# Minibinder mutations against a Pseudomonas STAS domain-containing protein

Target sequence: MAALYLVGVQVTLPPSILTEEFPVKLSAFNELTREIRGAGIEIKHLVFLDNKIFIDQSSVELFTRRFGHELRRMRSSSRGRFTCHTATVRGVDVAWYSLVKEQDHE

Starting binder: SMQALFDSLMRQARSVMNRLIAKGASKKHAKYILALWADWISQVFSKSPEKLRKVEEFVAEYTGKIDQ

The two are predicted to dock like this:
Amino acid sequence: MAALYLVGVQVTLPPSILTEEFPVKLSAFNELTREIRGAGIEIKHLVFLDNKIFIDQSSVELFTRRFGHELRRMRSSSRGRFTCHTATVRGVDVAWYSLVKEQDHE
Amino acid sequence: SMQALFDSLMRQARSVMNRLIAKGASKKHAKYILALWADWISQVFSKSPEKLRKVEEFVAEYTGKIDQ
């Protein structure tokens, strides 16, 4: 484990990147990206190697309306002033940030 | 922005291709994946001649590396 971390290589990527499954996963990621954009959902970032598509918060209502029936997991975590929400669609993590409310202080 | 999206896609495509070459992927495998990246990025940025030129340069660069 330590040697894999030290060389900065993701443990799960080397075997899959050389296999015929890798281009299938890449195509599926790109196809989902195409469908998301086609639905009018604003993509902010694509991070294929982290299996993540970041959408704009303003598109979240449309995203959940269009893809809500396919969501596998919903989870969130705090990042300073922001909460990062993640949902899995067809094996791809779709994520967005929302602002943590600070209404009683400022 | 469209520029930030393009930069992200190009960075990830280069990272994947560099990894494939370092791990000794077959020419067929590496060229197939190169074509997938090029096709996808060109589709997204089909209205930008500047970005399409950069995709062409990327393909030429990695085709050369793969054929070595």
């Amino acid at each position: 484990m330590a040697a894999l971390y030290l060389v900065g290589v993701q443990v799960t990527l080397p075997p899959s990147i050389l296999t015929e499954e890798f281009p299938v996963k890449l195509s599926a990621f790109n196809e989902l990206t195409r469908e998301i954009r086609g639905a009018g959902i604003e993509i902010k970032h694509l991070v294929f190697l982290d299996n993540k598509i970041f959408i704009d918060q303003s598109s979240v209502e449309l995203f959940t309306r269009r893809f809500g029936h396919e969501l596998r997991r919903m989870r969130s975590s705090s990042r300073g002033r922001f909460t990062c929400h993640t949902a899995t669609v067809r094996g791809v993590d779709v994520a967005w940030y929302s602002l943590v409310k600070e209404q009683d202080h400022e | 922005s469209m520029q930030a999206l393009f930069d992200s896609l190009m960075r990830q495509a280069r990272s994947v291709m560099n990894r494939l070459i370092a791990k000794g992927a077959s020419k067929k495998h590496a060229k197939y994946i190169l074509a997938l990246w090029a096709d996808w990025i060109s589709q997204v940025f089909s209205k930008s001649p500047e970005k399409l030129r950069k995709v062409e340069e990327f393909v030429a660069e990695y085709t050369g590396k793969i054929d070595q």

Every structure and outcome here is a computed prediction, and none is a laboratory measurement.

## Tyr32 to Arg

Problem: Tyr32, on the binder's second helix, rests against the target's Pro23. How does arginine compare?

Solution: The mutant scores above the start and becomes the running best. Arg32 keeps the Pro23 contact and adds a salt bridge to target Glu20. Its long, positively charged side chain probably suits a spot where a nonpolar ring lies near an acid.

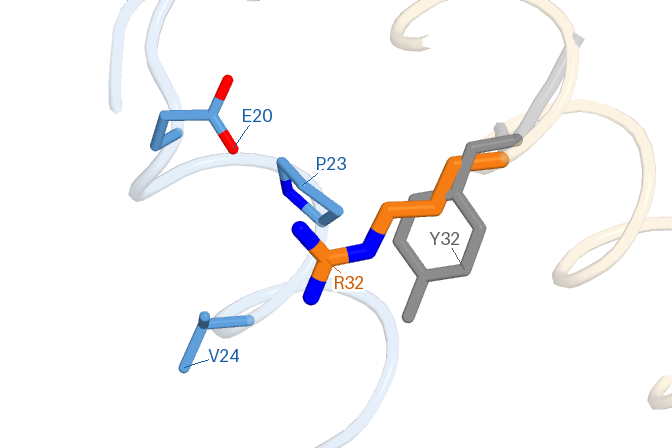
Tyr32 to Arg, with the old side chain gray, the new one orange, and target Glu20, Pro23 and Val24 blue. Throughout, dashed lines are the polar contacts of just the one model drawn; only those that persist from model to model count as bonds in the text.

## Arg32 to Lys

Problem: Binder Arg32 now touches target Glu20 and Pro23. What happens with lysine?

Solution: The mutant scores level with the running best, so arginine stays. Lysine makes both contacts too, suggesting that either flexible, positive side chain serves.

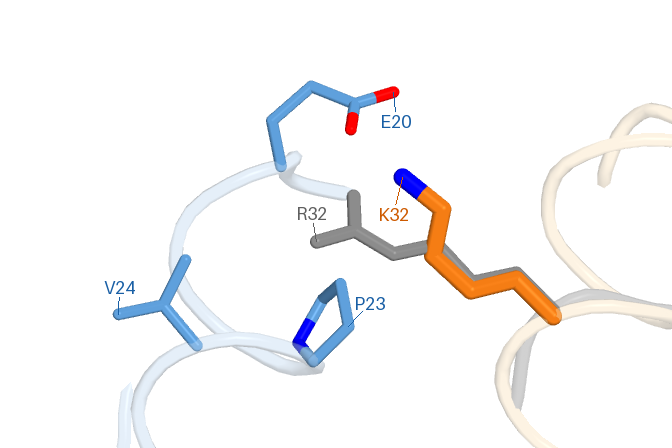
Arg32 to Lys, beside target Glu20, Pro23 and Val24.

## Met2 to His

Problem: Met2, at the start of the binder's first helix, only grazes target Arg37. What does histidine do here?

Solution: This mutant is expected to be a far weaker binder, and Met2 stays. No reliable bound arrangement emerges, and methionine's slight contact does not explain so large a drop.

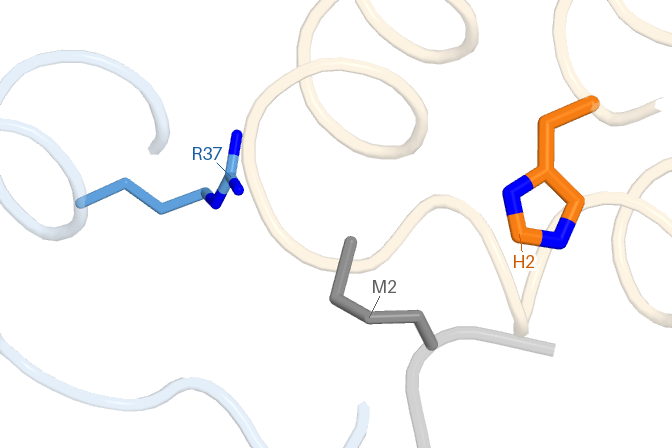
Met2 to His, overlaid on the earlier design's pose, near target Arg37.

## Ala25 to Leu

Problem: Ala25, in the loop between the binder's helices, brushes target Leu18. How does leucine fare?

Solution: It scores far below the running best and is dropped. The binder cannot be placed with confidence. Perhaps the loop lacks room for a larger side chain.

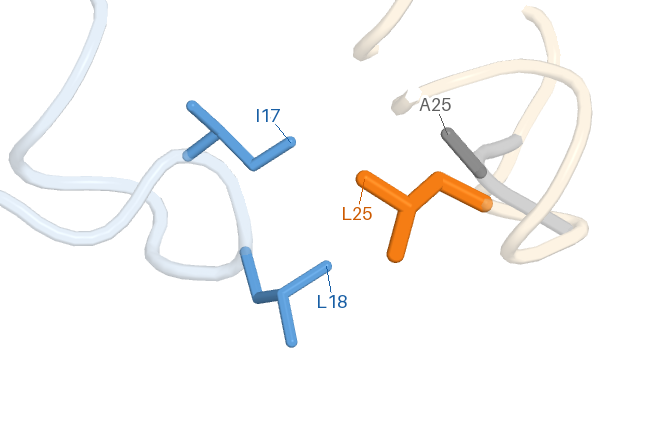
Ala25 to Leu, near target Ile17 and Leu18.

## Val44 to Asp

Problem: Val44, on the binder's second helix, lies just within reach of target Arg37. What follows from putting aspartate there?

Solution: A much weaker binder is expected, so valine remains. A salt bridge is plausible on paper, but the predicted complex is uncertain. Aspartate's poor fit in helices, or the cost of partly burying a charge, may be responsible.

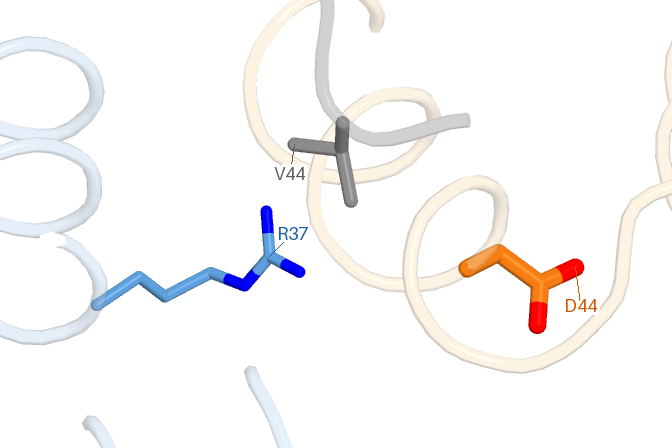
Val44 to Asp, overlaid on the earlier design's pose, near target Arg37.

## Leu36 to Trp

Problem: Leu36, midway along the binder's second helix, sits against target Pro23 and Leu26. How does tryptophan compare?

Solution: The mutant scores far below the running best, which keeps leucine. It has no dependable placement on the target, likely because the bulky indole overfills a space that leucine fits.

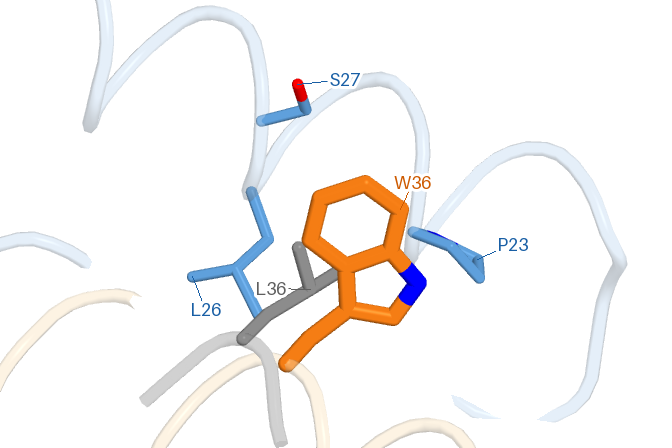
Leu36 to Trp, with target Pro23, Leu26 and Ser27.

## Trp40 to Tyr

Problem: Trp40, on the binder's second helix, spans target Phe29, Asn30, Thr33 and Leu46. What does tyrosine change?

Solution: The mutant is expected to be a weaker binder and is set aside. Tyr40 touches Asn30 and hydrogen-bonds to Thr33, but no longer reaches Phe29 or Leu46. The new bond apparently does not repay the lost packing.

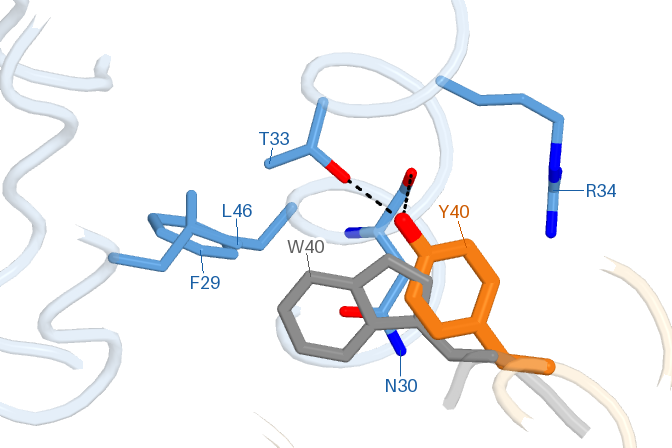
Trp40 to Tyr, among target Phe29, Asn30, Thr33, Arg34 and Leu46.

## Gln12 to Met

Problem: Gln12, on the binder's first helix, hydrogen-bonds to the backbone of target Leu46 and Phe48. How does the similarly sized methionine fare?

Solution: It scores far below the running best, so glutamine stays. No convincing complex is predicted. Methionine lacks the amide that makes those bonds, which probably anchor this helix beside the target's strand.

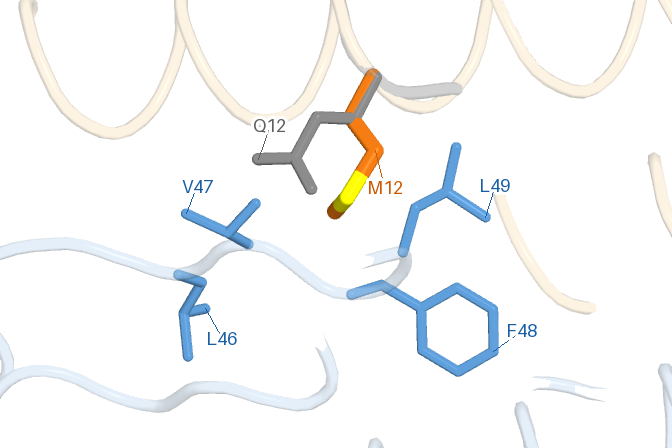
Gln12 to Met, overlaid on the earlier design's pose, with target Leu46, Val47, Phe48 and Leu49.

## Ile33 to Met

Problem: Ile33, on the binder's second helix, leans on target Phe22. What is the effect of methionine?

Solution: A weaker binder is expected, and isoleucine is retained. Met33 reaches target Pro23 and Leu26 as well as Phe22, so contacts alone do not explain the result. Holding a more flexible side chain still may cost more than the added packing returns.

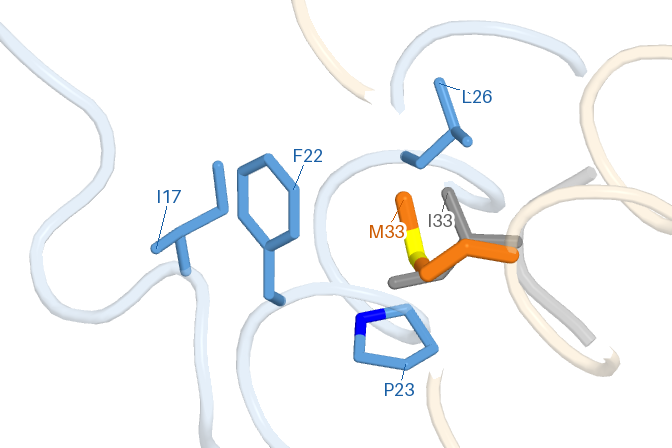
Ile33 to Met, with target Ile17, Phe22, Pro23 and Leu26.

## Leu20 to Trp

Problem: Leu20, late in the binder's first helix, meets target Ile17. What happens with tryptophan?

Solution: The mutant scores far below the running best and is discarded. Its position on the target is uncertain. The large ring may crowd a junction better suited to a compact aliphatic group.

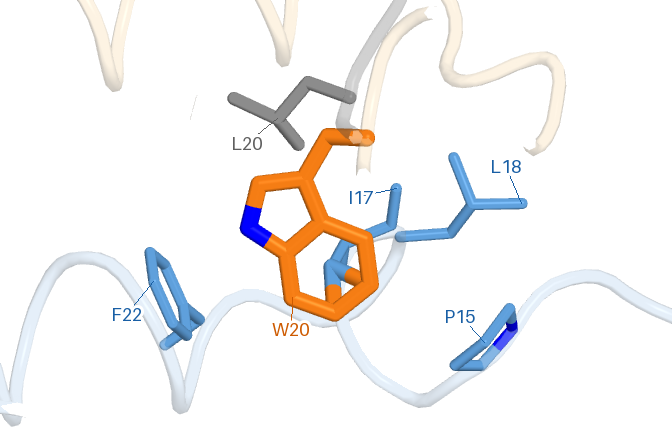
Leu20 to Trp, near target Pro15, Ile17, Leu18 and Phe22.

## Trp40 to Asn

Problem: Binder Trp40 still covers target Phe29, Asn30, Thr33 and Leu46. How does asparagine compare?

Solution: This mutant is expected to be a far stronger binder and becomes the running best. Asn40 both touches and hydrogen-bonds to target Asn30. Nearby, binder Leu36 gains contact with target Ser27, and binder Asp39 forms a salt bridge with target Arg34. A small amide seems to let the helix settle against this polar patch in a way that neither tryptophan nor tyrosine allows.

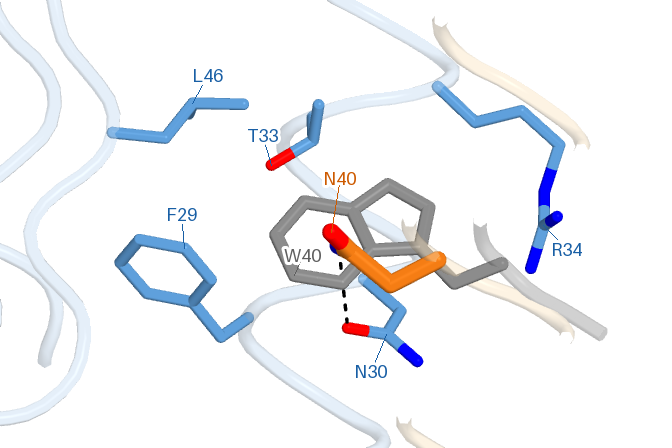
Trp40 to Asn, among target Phe29, Asn30, Thr33, Arg34 and Leu46.

## Arg32 to Tyr

Problem: With Asn40 in the binder, its Arg32 still pairs with target Glu20 and touches Pro23. What does a return to tyrosine do?

Solution: The mutant scores below the running best, so arginine stays. Tyrosine keeps only the Pro23 contact, again suggesting that the salt bridge helps.

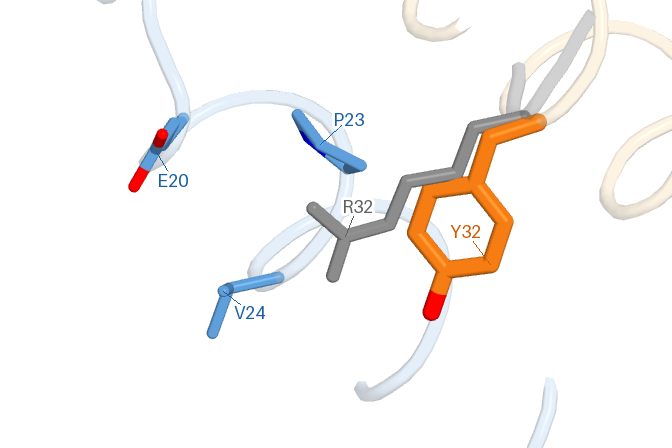
Arg32 to Tyr, beside target Glu20, Pro23 and Val24.

## Trp37 to Leu

Problem: Trp37, on the binder's second helix, lies against target Leu26 and Phe48. How does leucine fare?

Solution: It scores above the running best and is carried forward. Leu37 keeps both contacts, binder Leu9 and Gln12 now pack against target Phe48, and binder Asn40 hydrogen-bonds to target Thr33. Binder Leu5 loses target Leu46, and a backbone hydrogen bond between binder Val44 and target Arg37 disappears. The smaller side chain probably lets its neighbours close around Phe48, outweighing these losses.

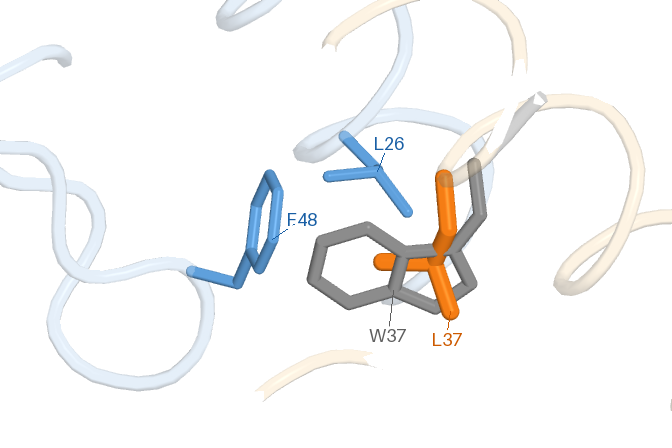
Trp37 to Leu, with target Leu26 and Phe48.

## Gln43 to Leu

Problem: Gln43, on the binder's second helix, makes hydrogen bonds involving backbone atoms with target Asn30, Arg34 and Arg37, and rests on Thr33 and Arg34. What does leucine change?

Solution: A far weaker binder is expected, and glutamine remains. Leu43 touches Asn30, Thr33 and Arg34 without those bonds, and the binder shifts. Its Ile33 gains target Ile17 and its Ser46 bonds to target Arg37, but its Leu5 and Leu9 lose target His45, Leu46 and Phe48. Binder Asp39 also nears the like-charged target Glu31. Glutamine's bonds likely hold the whole binder in register.

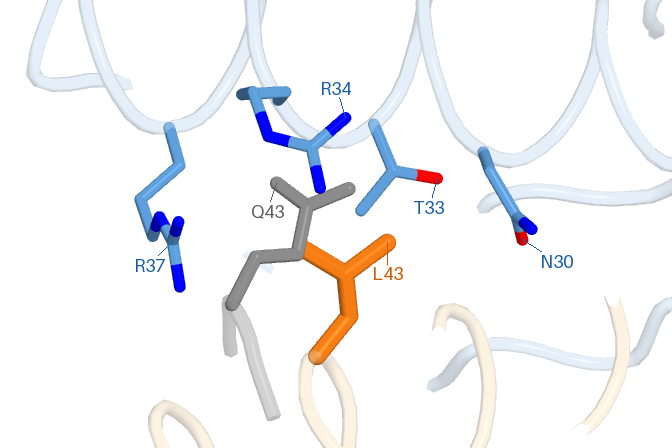
Gln43 to Leu, with target Asn30, Thr33, Arg34 and Arg37.

## Leu9 to Met

Problem: Leu9, on the binder's first helix, contacts target Leu46 and Phe48. How does methionine compare?

Solution: The two score about the same, so leucine stays. Met9 keeps both contacts, and binder Val44 regains its backbone bond with target Arg37. Binder Ile41 loses target Phe48, while binder Gln43 loses its contact with target Thr33 and its bond to Arg34. These changes appear to balance.

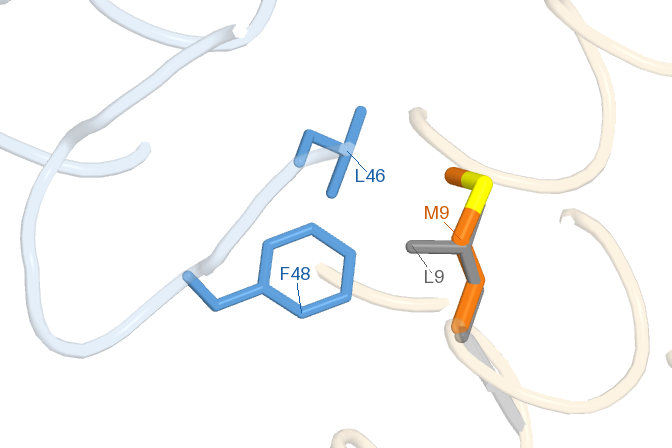
Leu9 to Met, with target Leu46 and Phe48.

## Arg32 to Ile

Problem: In the running best, binder Arg32 now contacts only target Pro23. What happens with isoleucine?

Solution: Predicted binding is about unchanged, and arginine is kept. Ile32 hardly reaches Pro23. With the salt bridge to target Glu20 already absent from this model, there may be little left to lose.

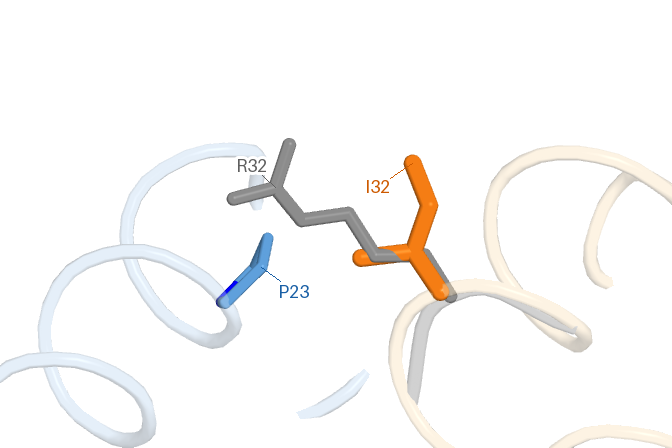
Arg32 to Ile, beside target Pro23.

## Lys23 to Gln

Problem: Lys23, at the end of the binder's first helix, lies along target Leu18. What is the effect of glutamine?

Solution: The mutant scores on a par with the running best, which keeps lysine. Gln23 touches target Pro15 as well as Leu18. The contact seems to depend on the side chain's hydrocarbon stem more than on charge.

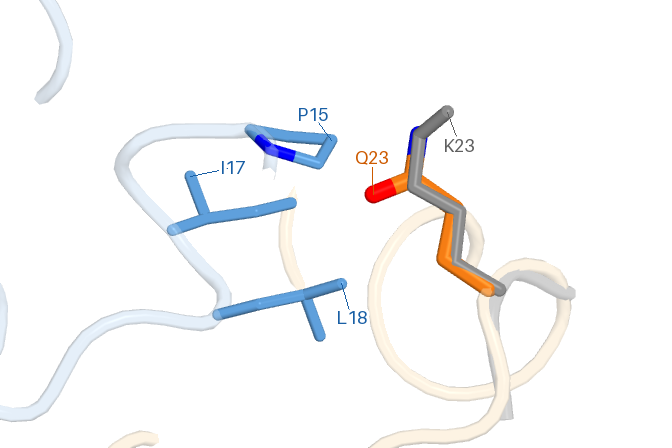
Lys23 to Gln, near target Pro15, Ile17 and Leu18.

## Ile41 to Met

Problem: Ile41, on the binder's second helix, touches target Phe48. How does methionine fare?

Solution: The mutant is expected to bind about equally well, so isoleucine stays. Met41 only skims Phe48. Binder Asn40 loses its packing against target Asn30 and its bond to Thr33, while binder Gln43 gains a hydrogen bond to target Arg37, which may compensate.

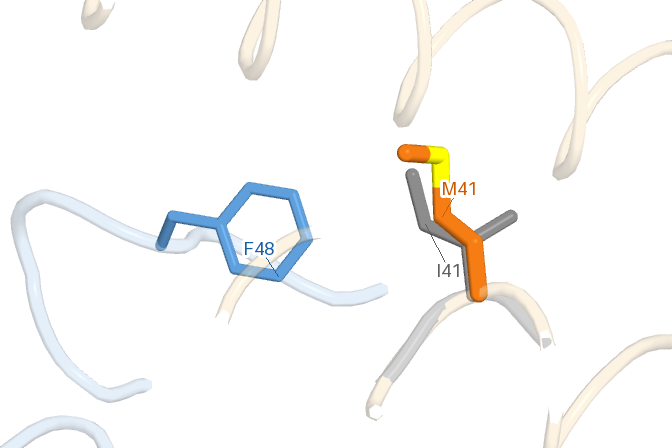
Ile41 to Met, beside target Phe48.

## The design with Tyr32 to Arg, Trp37 to Leu and Trp40 to Asn

The overall best carries these three mutations. It scores far above the start, and its interface is predicted with confidence.

Final binder: SMQALFDSLMRQARSVMNRLIAKGASKKHAKRILALLADNISQVFSKSPEKLRKVEEFVAEYTGKIDQ

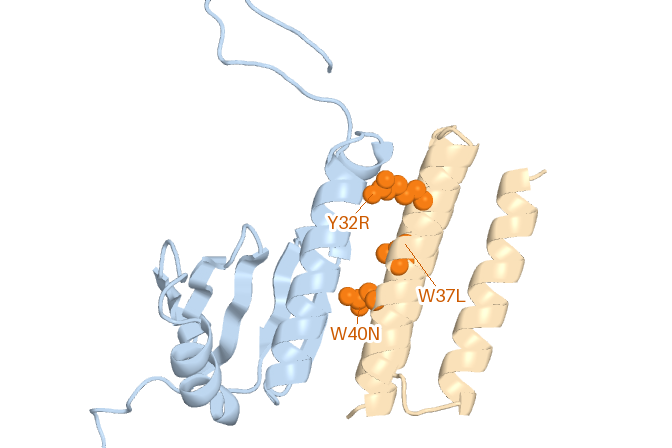
The final complex, with the target pale blue, the binder pale orange, and side chains that differ from the start as orange spheres.

## What this target wants from a binder

The predictions favor medium-sized aliphatic side chains against the target's nonpolar surface. Binder Leu20 meets target Ile17, binder Ile33 and Leu36 cover target Phe22, Pro23 and Leu26, and binder Leu9, Leu37 and Ile41 gather around target Phe48. Methionine is tolerated at binder positions 9 and 41 but disfavored at 33.

Around that core, they favor hydrogen-bonding amides: binder Gln12 for the backbone of target Leu46 and Phe48, and binder Asn40 and Gln43 for the target helix carrying Asn30, Thr33 and Arg34. Binder His29 bonds to the backbone of target Ile17 and binder Asp39 pairs with target Arg34, though no mutation tests either. A positive charge at binder position 32 appears helpful when it reaches target Glu20, while position 23 accepts lysine or glutamine.

The predictions argue against tryptophan at binder positions 20, 36 and 37, either tested aromatic ring at 40, and nonpolar replacements for Gln12 or Gln43. They also disfavor His2, Leu25 and Asp44 in the binder, so a position that makes little contact is not necessarily free to change.